# Side-chain replacements in a nanobody against a TfoX N-terminal domain

The surface covered by this nanobody was mostly helical, with a short loop at one side, and combined exposed hydrophobic side chains with acidic and basic ones. It belonged to a TfoX N-terminal domain-containing protein from Asticcacaulis. All structures and changes in binding described here were calculated, and none was measured.

Target sequence: MAYSDVTAMKVRDALGAVDISEKQMMGGLVFLINGNMTVSIKTLKTGVEQFMFRPGKDREDEALTIPGTRPMIHGGRRMTGFLFIDADDCDDVAFTQLLTMSRGFALLLPPK

Starting nanobody: QVQLVESGGGLVQAGGSLRLSCAASGRTSGIEVMGWFRQAPGKEREIVGAIYFDSNSTYYADSVRGRVTISRDYAQNTVYLQMNSLKPEDTAVYYCAAHQFVVDPVTGKPKLYTYWGQGTQVTVSS

Residues are numbered sequentially along each chain, without an antibody numbering scheme. Each trial was made on, and compared with, the baseline, meaning the best design up to that point.

## Trial 1. Position 55

With the replacement of serine 55 to leucine in CDR2, predicted binding weakened sharply. The serine had hydrogen-bonded to the target's Arg59, while the variant could not be placed reliably on the target. Leucine has no hydroxyl and takes more room, and either difference could have mattered beside a charged partner. The serine stayed.

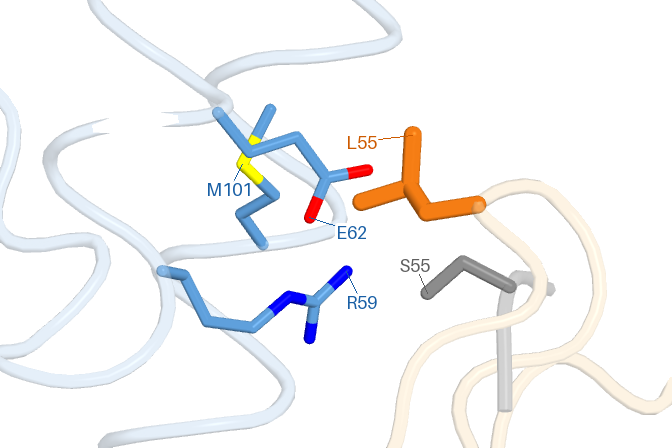
Serine 55 to leucine near target Arg59, Glu62 and Met101, with the old side chain gray, the new one orange and target residues blue. Dashes in these pictures mark polar contacts in a single prediction; some don't hold up in repeat predictions, and the text doesn't count them.

## Trial 2. Position 56

Put simply, changing asparagine 56 to aspartate in CDR2 left the nanobody predicted to stick about as before. Neither side chain made a lasting contact with the target, so the added charge apparently had little to act on. The baseline was unchanged.

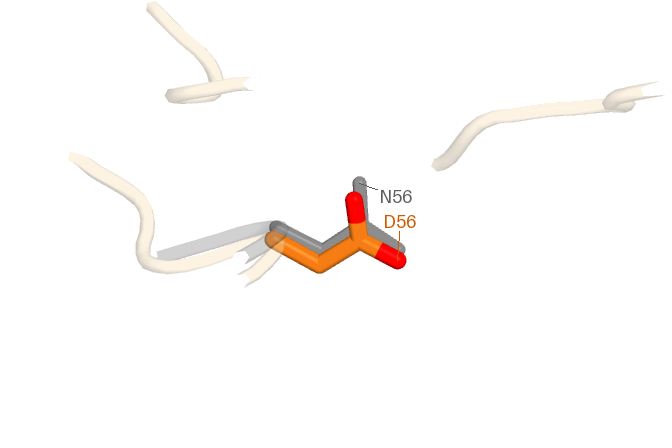
Asparagine 56 to aspartate, with no target residue near enough to draw.

## Trial 3. Position 110

For the proline 110 to arginine variant in CDR3, predicted affinity declined. Proline had rested against Gly16 in the target's loop. Arginine lay against target Ala14 instead, and the binder's Val33 picked up target Gly104. A compact, rigid ring may have suited this loop better than a long, flexible cation. Proline was retained.

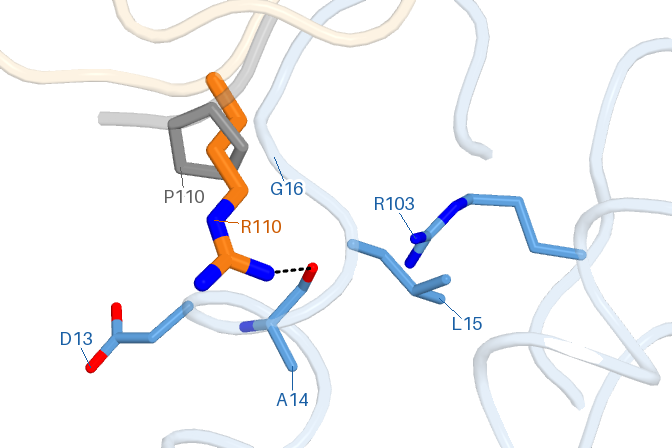
Proline 110 to arginine beside target Asp13, Ala14, Leu15, Gly16 and Arg103.

## Trial 4. Position 101

With phenylalanine 101 to aspartate in CDR3, modelled binding weakened greatly. The ring had lain against the target's Arg103, and the variant had no dependable bound arrangement. An acid might seem a natural partner for arginine, but the binder's Glu32 already formed a salt bridge with it, and a second charge may have been costly to bury. The replacement was dropped.

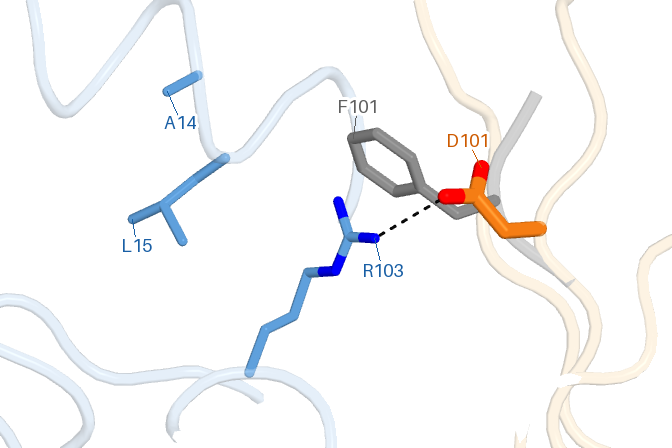
Phenylalanine 101 to aspartate near target Ala14, Leu15 and Arg103.

## Trial 5. Position 112

Changing leucine 112 to phenylalanine in CDR3 made the nanobody stick less tightly in the prediction. Leucine had touched the target's Leu107, and phenylalanine kept that contact while also reaching target Arg103. The contacts alone did not explain the decline, though the flat ring may have fitted less comfortably. Leucine remained.

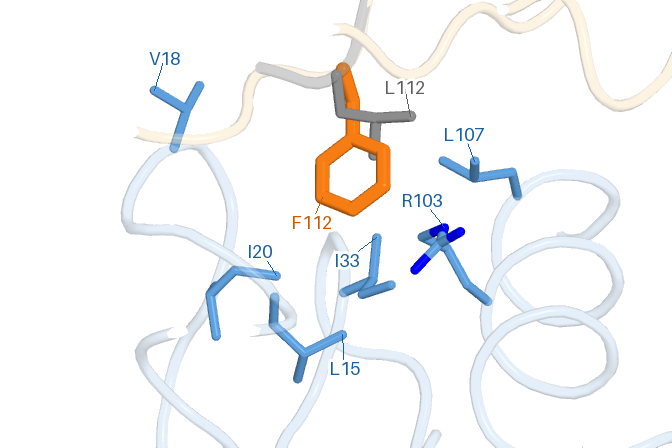
Leucine 112 to phenylalanine among target Leu15, Val18, Ile33, Arg103 and Leu107.

## Trial 6. Position 52

For the tyrosine 52 to leucine variant in CDR2, computed affinity fell steeply. Tyrosine had sat against the target's Arg59 and Gly104, and with leucine the model found no convincing complex. Glycine leaves a flat patch on a helix, which an aromatic ring can probably cover better than a shorter, branched chain. The baseline kept its tyrosine.

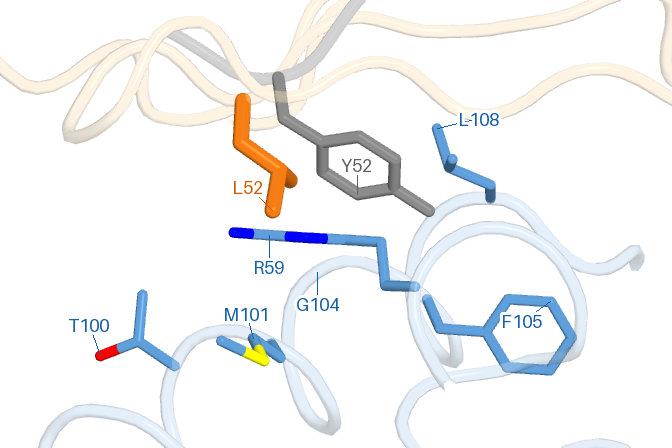
Tyrosine 52 to leucine facing target Arg59, Gly104, Phe105 and Leu108.

## Trial 7. Position 50

With alanine 50 to glycine in CDR2, predicted binding improved. The alanine methyl had pressed against the target's Leu108, which glycine only grazed. Around it, the binder's Val33 gained contact with Leu108, its Tyr52 reached target Phe105, and its Pro110 formed a backbone hydrogen bond with target Ala17, although its Tyr59 lost contact with target Asp58.

Removing the methyl probably made room for Leu108 and let the surfaces settle together. This variant became the baseline.

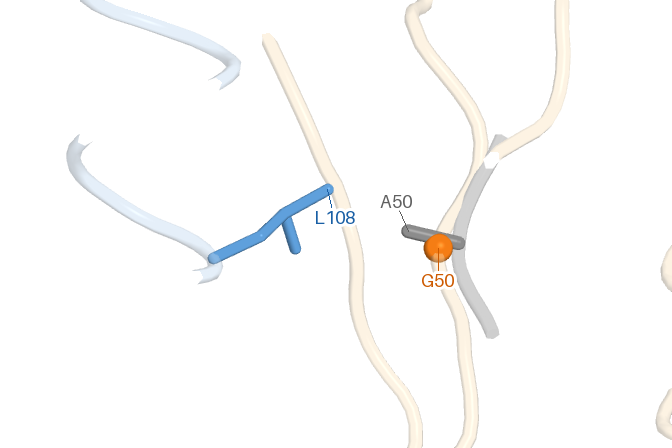
Alanine 50 to glycine next to target Leu108.

## Trial 8. Position 110

Put simply, proline 110 to tryptophan was predicted to loosen the nanobody's hold. Proline now fitted against target Ala14, Leu15 and Gly16, besides its backbone bond to Ala17. Tryptophan only brushed target Asp13, Gly16 and Val18. The binder's Lys109 lost its salt bridge to Asp13, though its Val33 gained target Leu107. As with arginine, a larger residue seemed to follow this loop poorly, and proline stayed.

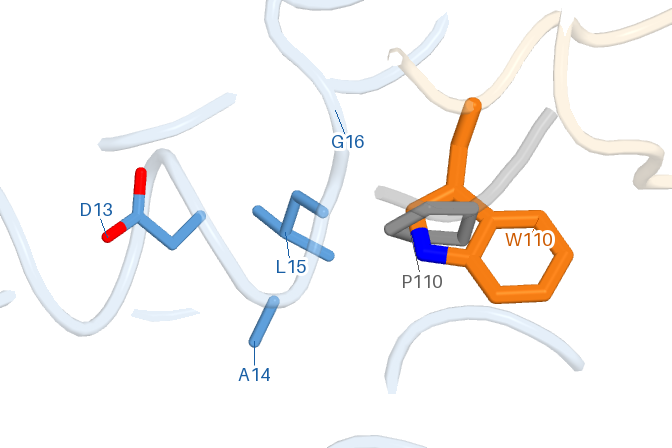
Proline 110 to tryptophan beside target Asp13, Ala14, Leu15 and Gly16.

## Trial 9. Positions 52 and 59

For the variant combining tyrosine 52 to asparagine and tyrosine 59 to aspartate in CDR2, predicted affinity dropped heavily. Both rings had covered the target's Phe105 and Leu108, with Tyr52 also meeting target Arg59 and Gly104. No trustworthy complex emerged. Small polar residues would be poor cover for this hydrophobic patch, but the loss could not be divided between the two replacements. Neither was kept.

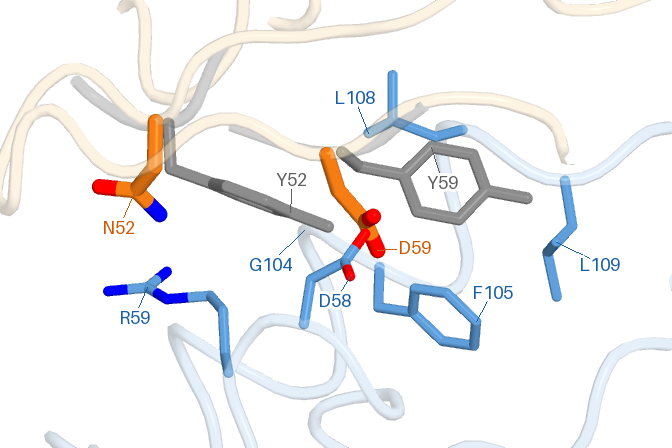
Tyrosine 52 to asparagine and tyrosine 59 to aspartate, laid onto the baseline pose near target Asp58, Arg59, Phe105 and Leu108.

## Trial 10. Position 54

With aspartate 54 to serine in CDR2, computed binding weakened markedly. Aspartate had formed a salt bridge with the target's Arg59, which the shorter, neutral serine scarcely reached. The charge pair thus appeared to be an important anchor, and aspartate was retained.

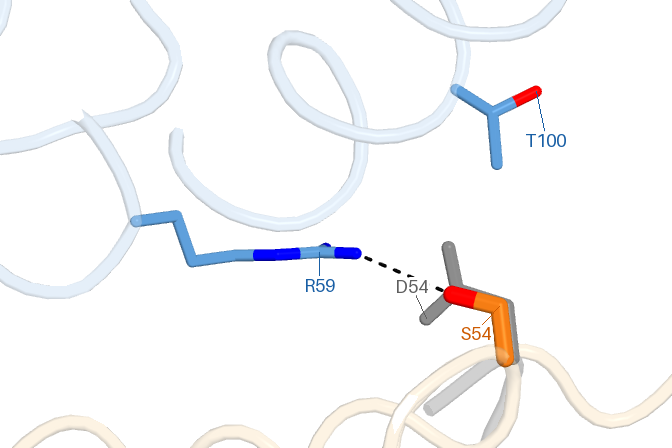
Aspartate 54 to serine near target Arg59 and Thr100.

## Trial 11. Position 33

Changing valine 33 to arginine in CDR1 left the nanobody predicted to stick far less tightly. Valine had nestled against the target's Leu108, and the variant's position on the target was uncertain. Arginine likely brought too much length and an unpaired charge into a hydrophobic space. The baseline stood.

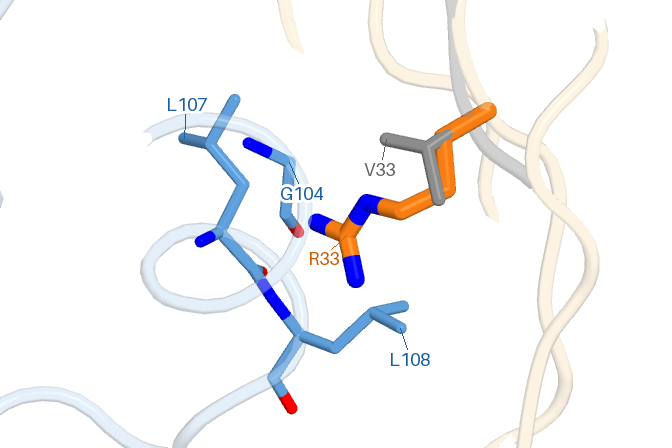
Valine 33 to arginine, laid onto the baseline pose near target Gly104, Leu107 and Leu108.

## Trial 12. Position 35

For the glycine 35 to serine variant in CDR1, modelled affinity declined. Both residues made only glancing contact with the target's Leu108. The binder's Val33 gained target Gly104, but hydrogen bonds were lost between binder Tyr60 and target Asp58, and between binder Pro110 and target Ala17. Even a small side chain here may have shifted how the nanobody sat. Glycine stayed.

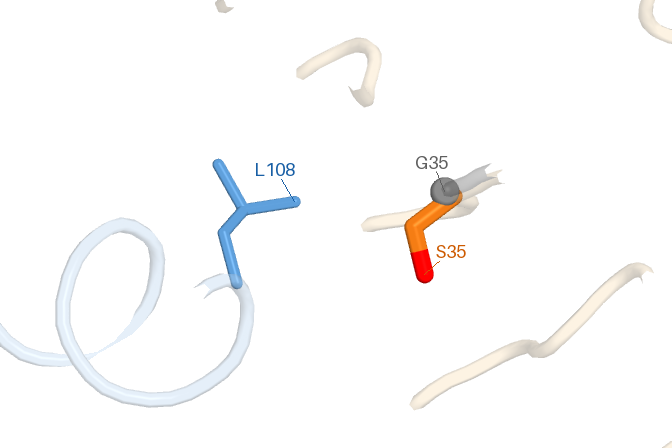
Glycine 35 to serine next to target Leu108.

## Trial 13. Position 99

With histidine 99 to phenylalanine in CDR3, predicted binding strengthened. Histidine had both leaned on the target's Leu107 and hydrogen-bonded to its backbone. Phenylalanine kept only the nonpolar contact, while the binder's Ser55 gained a hydrogen bond to target Glu62. A flat, hydrophobic ring against this leucine seemed worth more than the lost bond. The replacement entered the baseline.

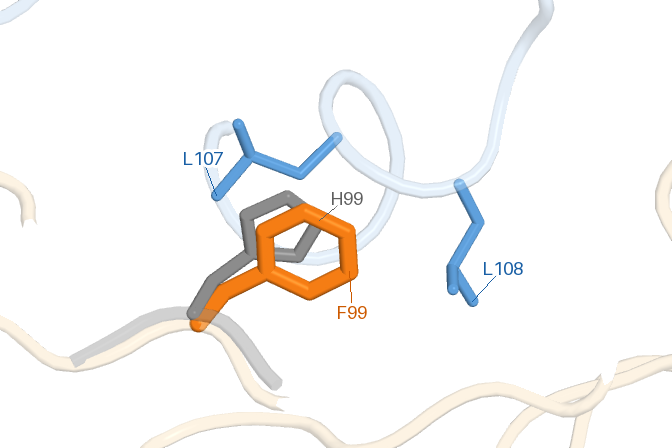
Histidine 99 to phenylalanine beside target Leu107 and Leu108.

## Trial 14. Positions 101 and 111

Put simply, phenylalanine 101 to asparagine together with lysine 111 to arginine, both in CDR3, left the predicted grip about the same. Phenylalanine had contacted target Val18, Arg103 and Leu107, whereas asparagine only skimmed Arg103. At position 111, a faint contact moved from target Ala17 to Val18.

The binder's Val33 gained target Gly104, and its Leu112 exchanged target Val18 for Ile33. Its Lys109 lost contact with target Asp13, and its Pro110 lost the bond to Ala17. In this combination the ring at 101 was dispensable, hinting that charge had been the difficulty with aspartate. Neither replacement was carried forward.

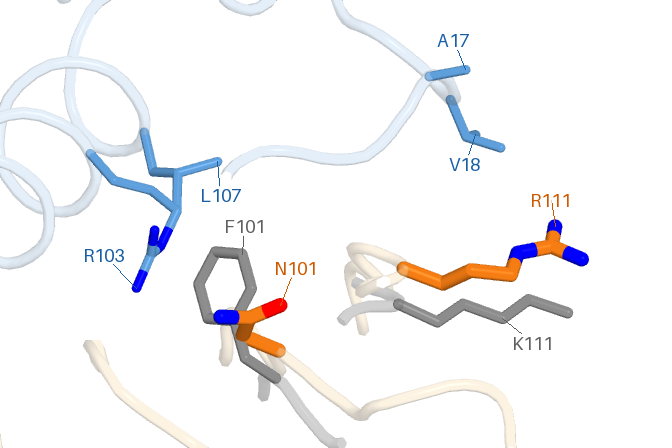
Phenylalanine 101 to asparagine and lysine 111 to arginine near target Ala17, Val18, Arg103 and Leu107.

## Trial 15. Positions 32 and 55

For the variant with glutamate 32 to aspartate in CDR1 and serine 55 to tyrosine in CDR2, computed affinity declined sharply. The shorter acid preserved the salt bridge to target Arg103. Tyrosine lay against target Glu62 and Met101 and hydrogen-bonded to Gln97, but the serine's bonds to target Arg59 and Glu62 disappeared, as did the bond from binder Ser57 to Glu62.

Given the earlier leucine result, bulk at position 55 was the likelier cause, although this trial did not isolate it. Both replacements were discarded.

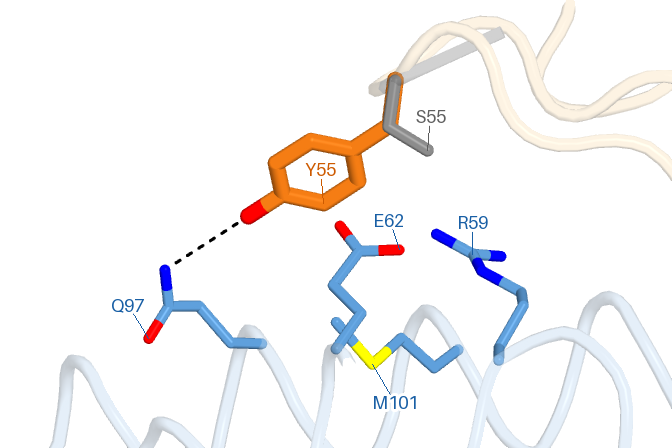
Serine 55 to tyrosine among target Arg59, Glu62, Gln97 and Met101.

## Trial 16. Positions 34 and 52

With methionine 34 to isoleucine in CDR1 and tyrosine 52 to phenylalanine in CDR2, predicted binding improved. Neither residue at 34 touched the target consistently. Phenylalanine kept the tyrosine's contacts with target Arg59, Gly104, Phe105 and Leu108, suggesting that the hydroxyl was unnecessary. The binder's Phe101 lost target Val18, and its Lys109 lost a close contact with target Asp13.

These contacts did not account for the gain, and neither replacement could be credited alone. Both joined the baseline.

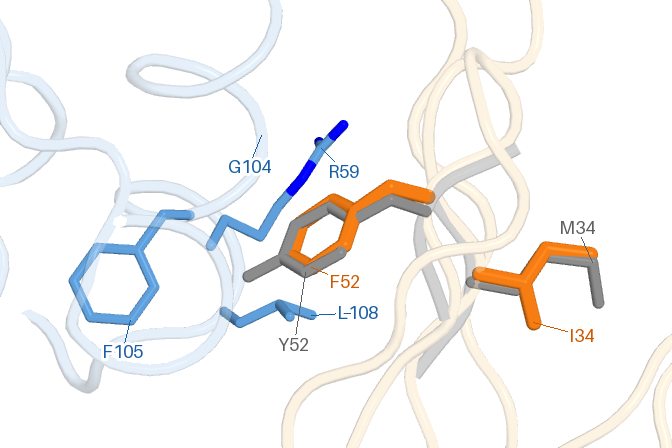
Tyrosine 52 to phenylalanine and methionine 34 to isoleucine, with target Arg59, Gly104, Phe105 and Leu108.

## Trial 17. Position 99

Changing phenylalanine 99 to isoleucine made the nanobody stick much less tightly in the prediction. Isoleucine still touched the target's Leu107, but the binder's Phe101 lost its contact with that leucine, while its Leu112 gained target Arg103. Since both histidine and phenylalanine had served here, a flat ring probably mattered as well as hydrophobicity. Phenylalanine was kept.

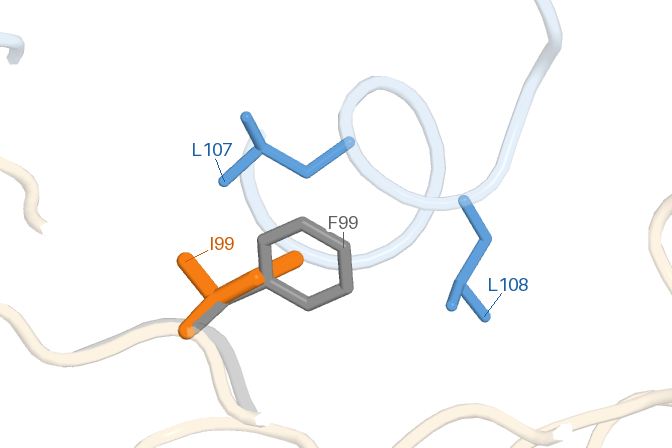
Phenylalanine 99 to isoleucine beside target Leu107 and Leu108.

## The final design and the target's preferences

The best design came from trial 16 and carried methionine 34 to isoleucine, alanine 50 to glycine, tyrosine 52 to phenylalanine and histidine 99 to phenylalanine. It was predicted to bind far better than the starting nanobody, with a confidently modelled interface.

Final nanobody: QVQLVESGGGLVQAGGSLRLSCAASGRTSGIEVIGWFRQAPGKEREIVGGIFFDSNSTYYADSVRGRVTISRDYAQNTVYLQMNSLKPEDTAVYYCAAFQFVVDPVTGKPKLYTYWGQGTQVTVSS

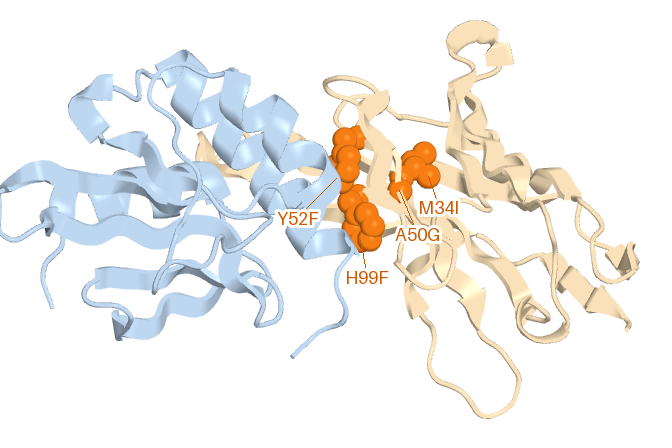
The whole final complex, with the target pale blue, the binder pale orange and side chains that differ from the start as orange spheres.

The predictions favored close hydrophobic cover over the target's Gly104, Phe105, Leu107 and Leu108. The binder supplied it with aromatic rings at 52, 59 and 99, together with Val33, Phe37, Ile47 and Leu112. Glycines at binder positions 35 and 50 appeared to leave room for Leu108, and proline at 110 suited the target's loop.

Around this core, the predictions favored an acid at binder position 54 for target Arg59, and small hydroxyl side chains at 55 and 57 for Arg59 and Glu62. Further salt bridges joined binder Glu32, Asp62, Arg65 and Lys109 to target Arg103, Lys57, Asp58 and Asp13, respectively, though their individual worth was not established.

The changes to avoid, by these predictions, were a charge at binder position 33 or 101, loss of the acid at 54, branched aliphatic chains in place of the rings at 52 and 99, and added bulk at 35, 55, 110 or 112.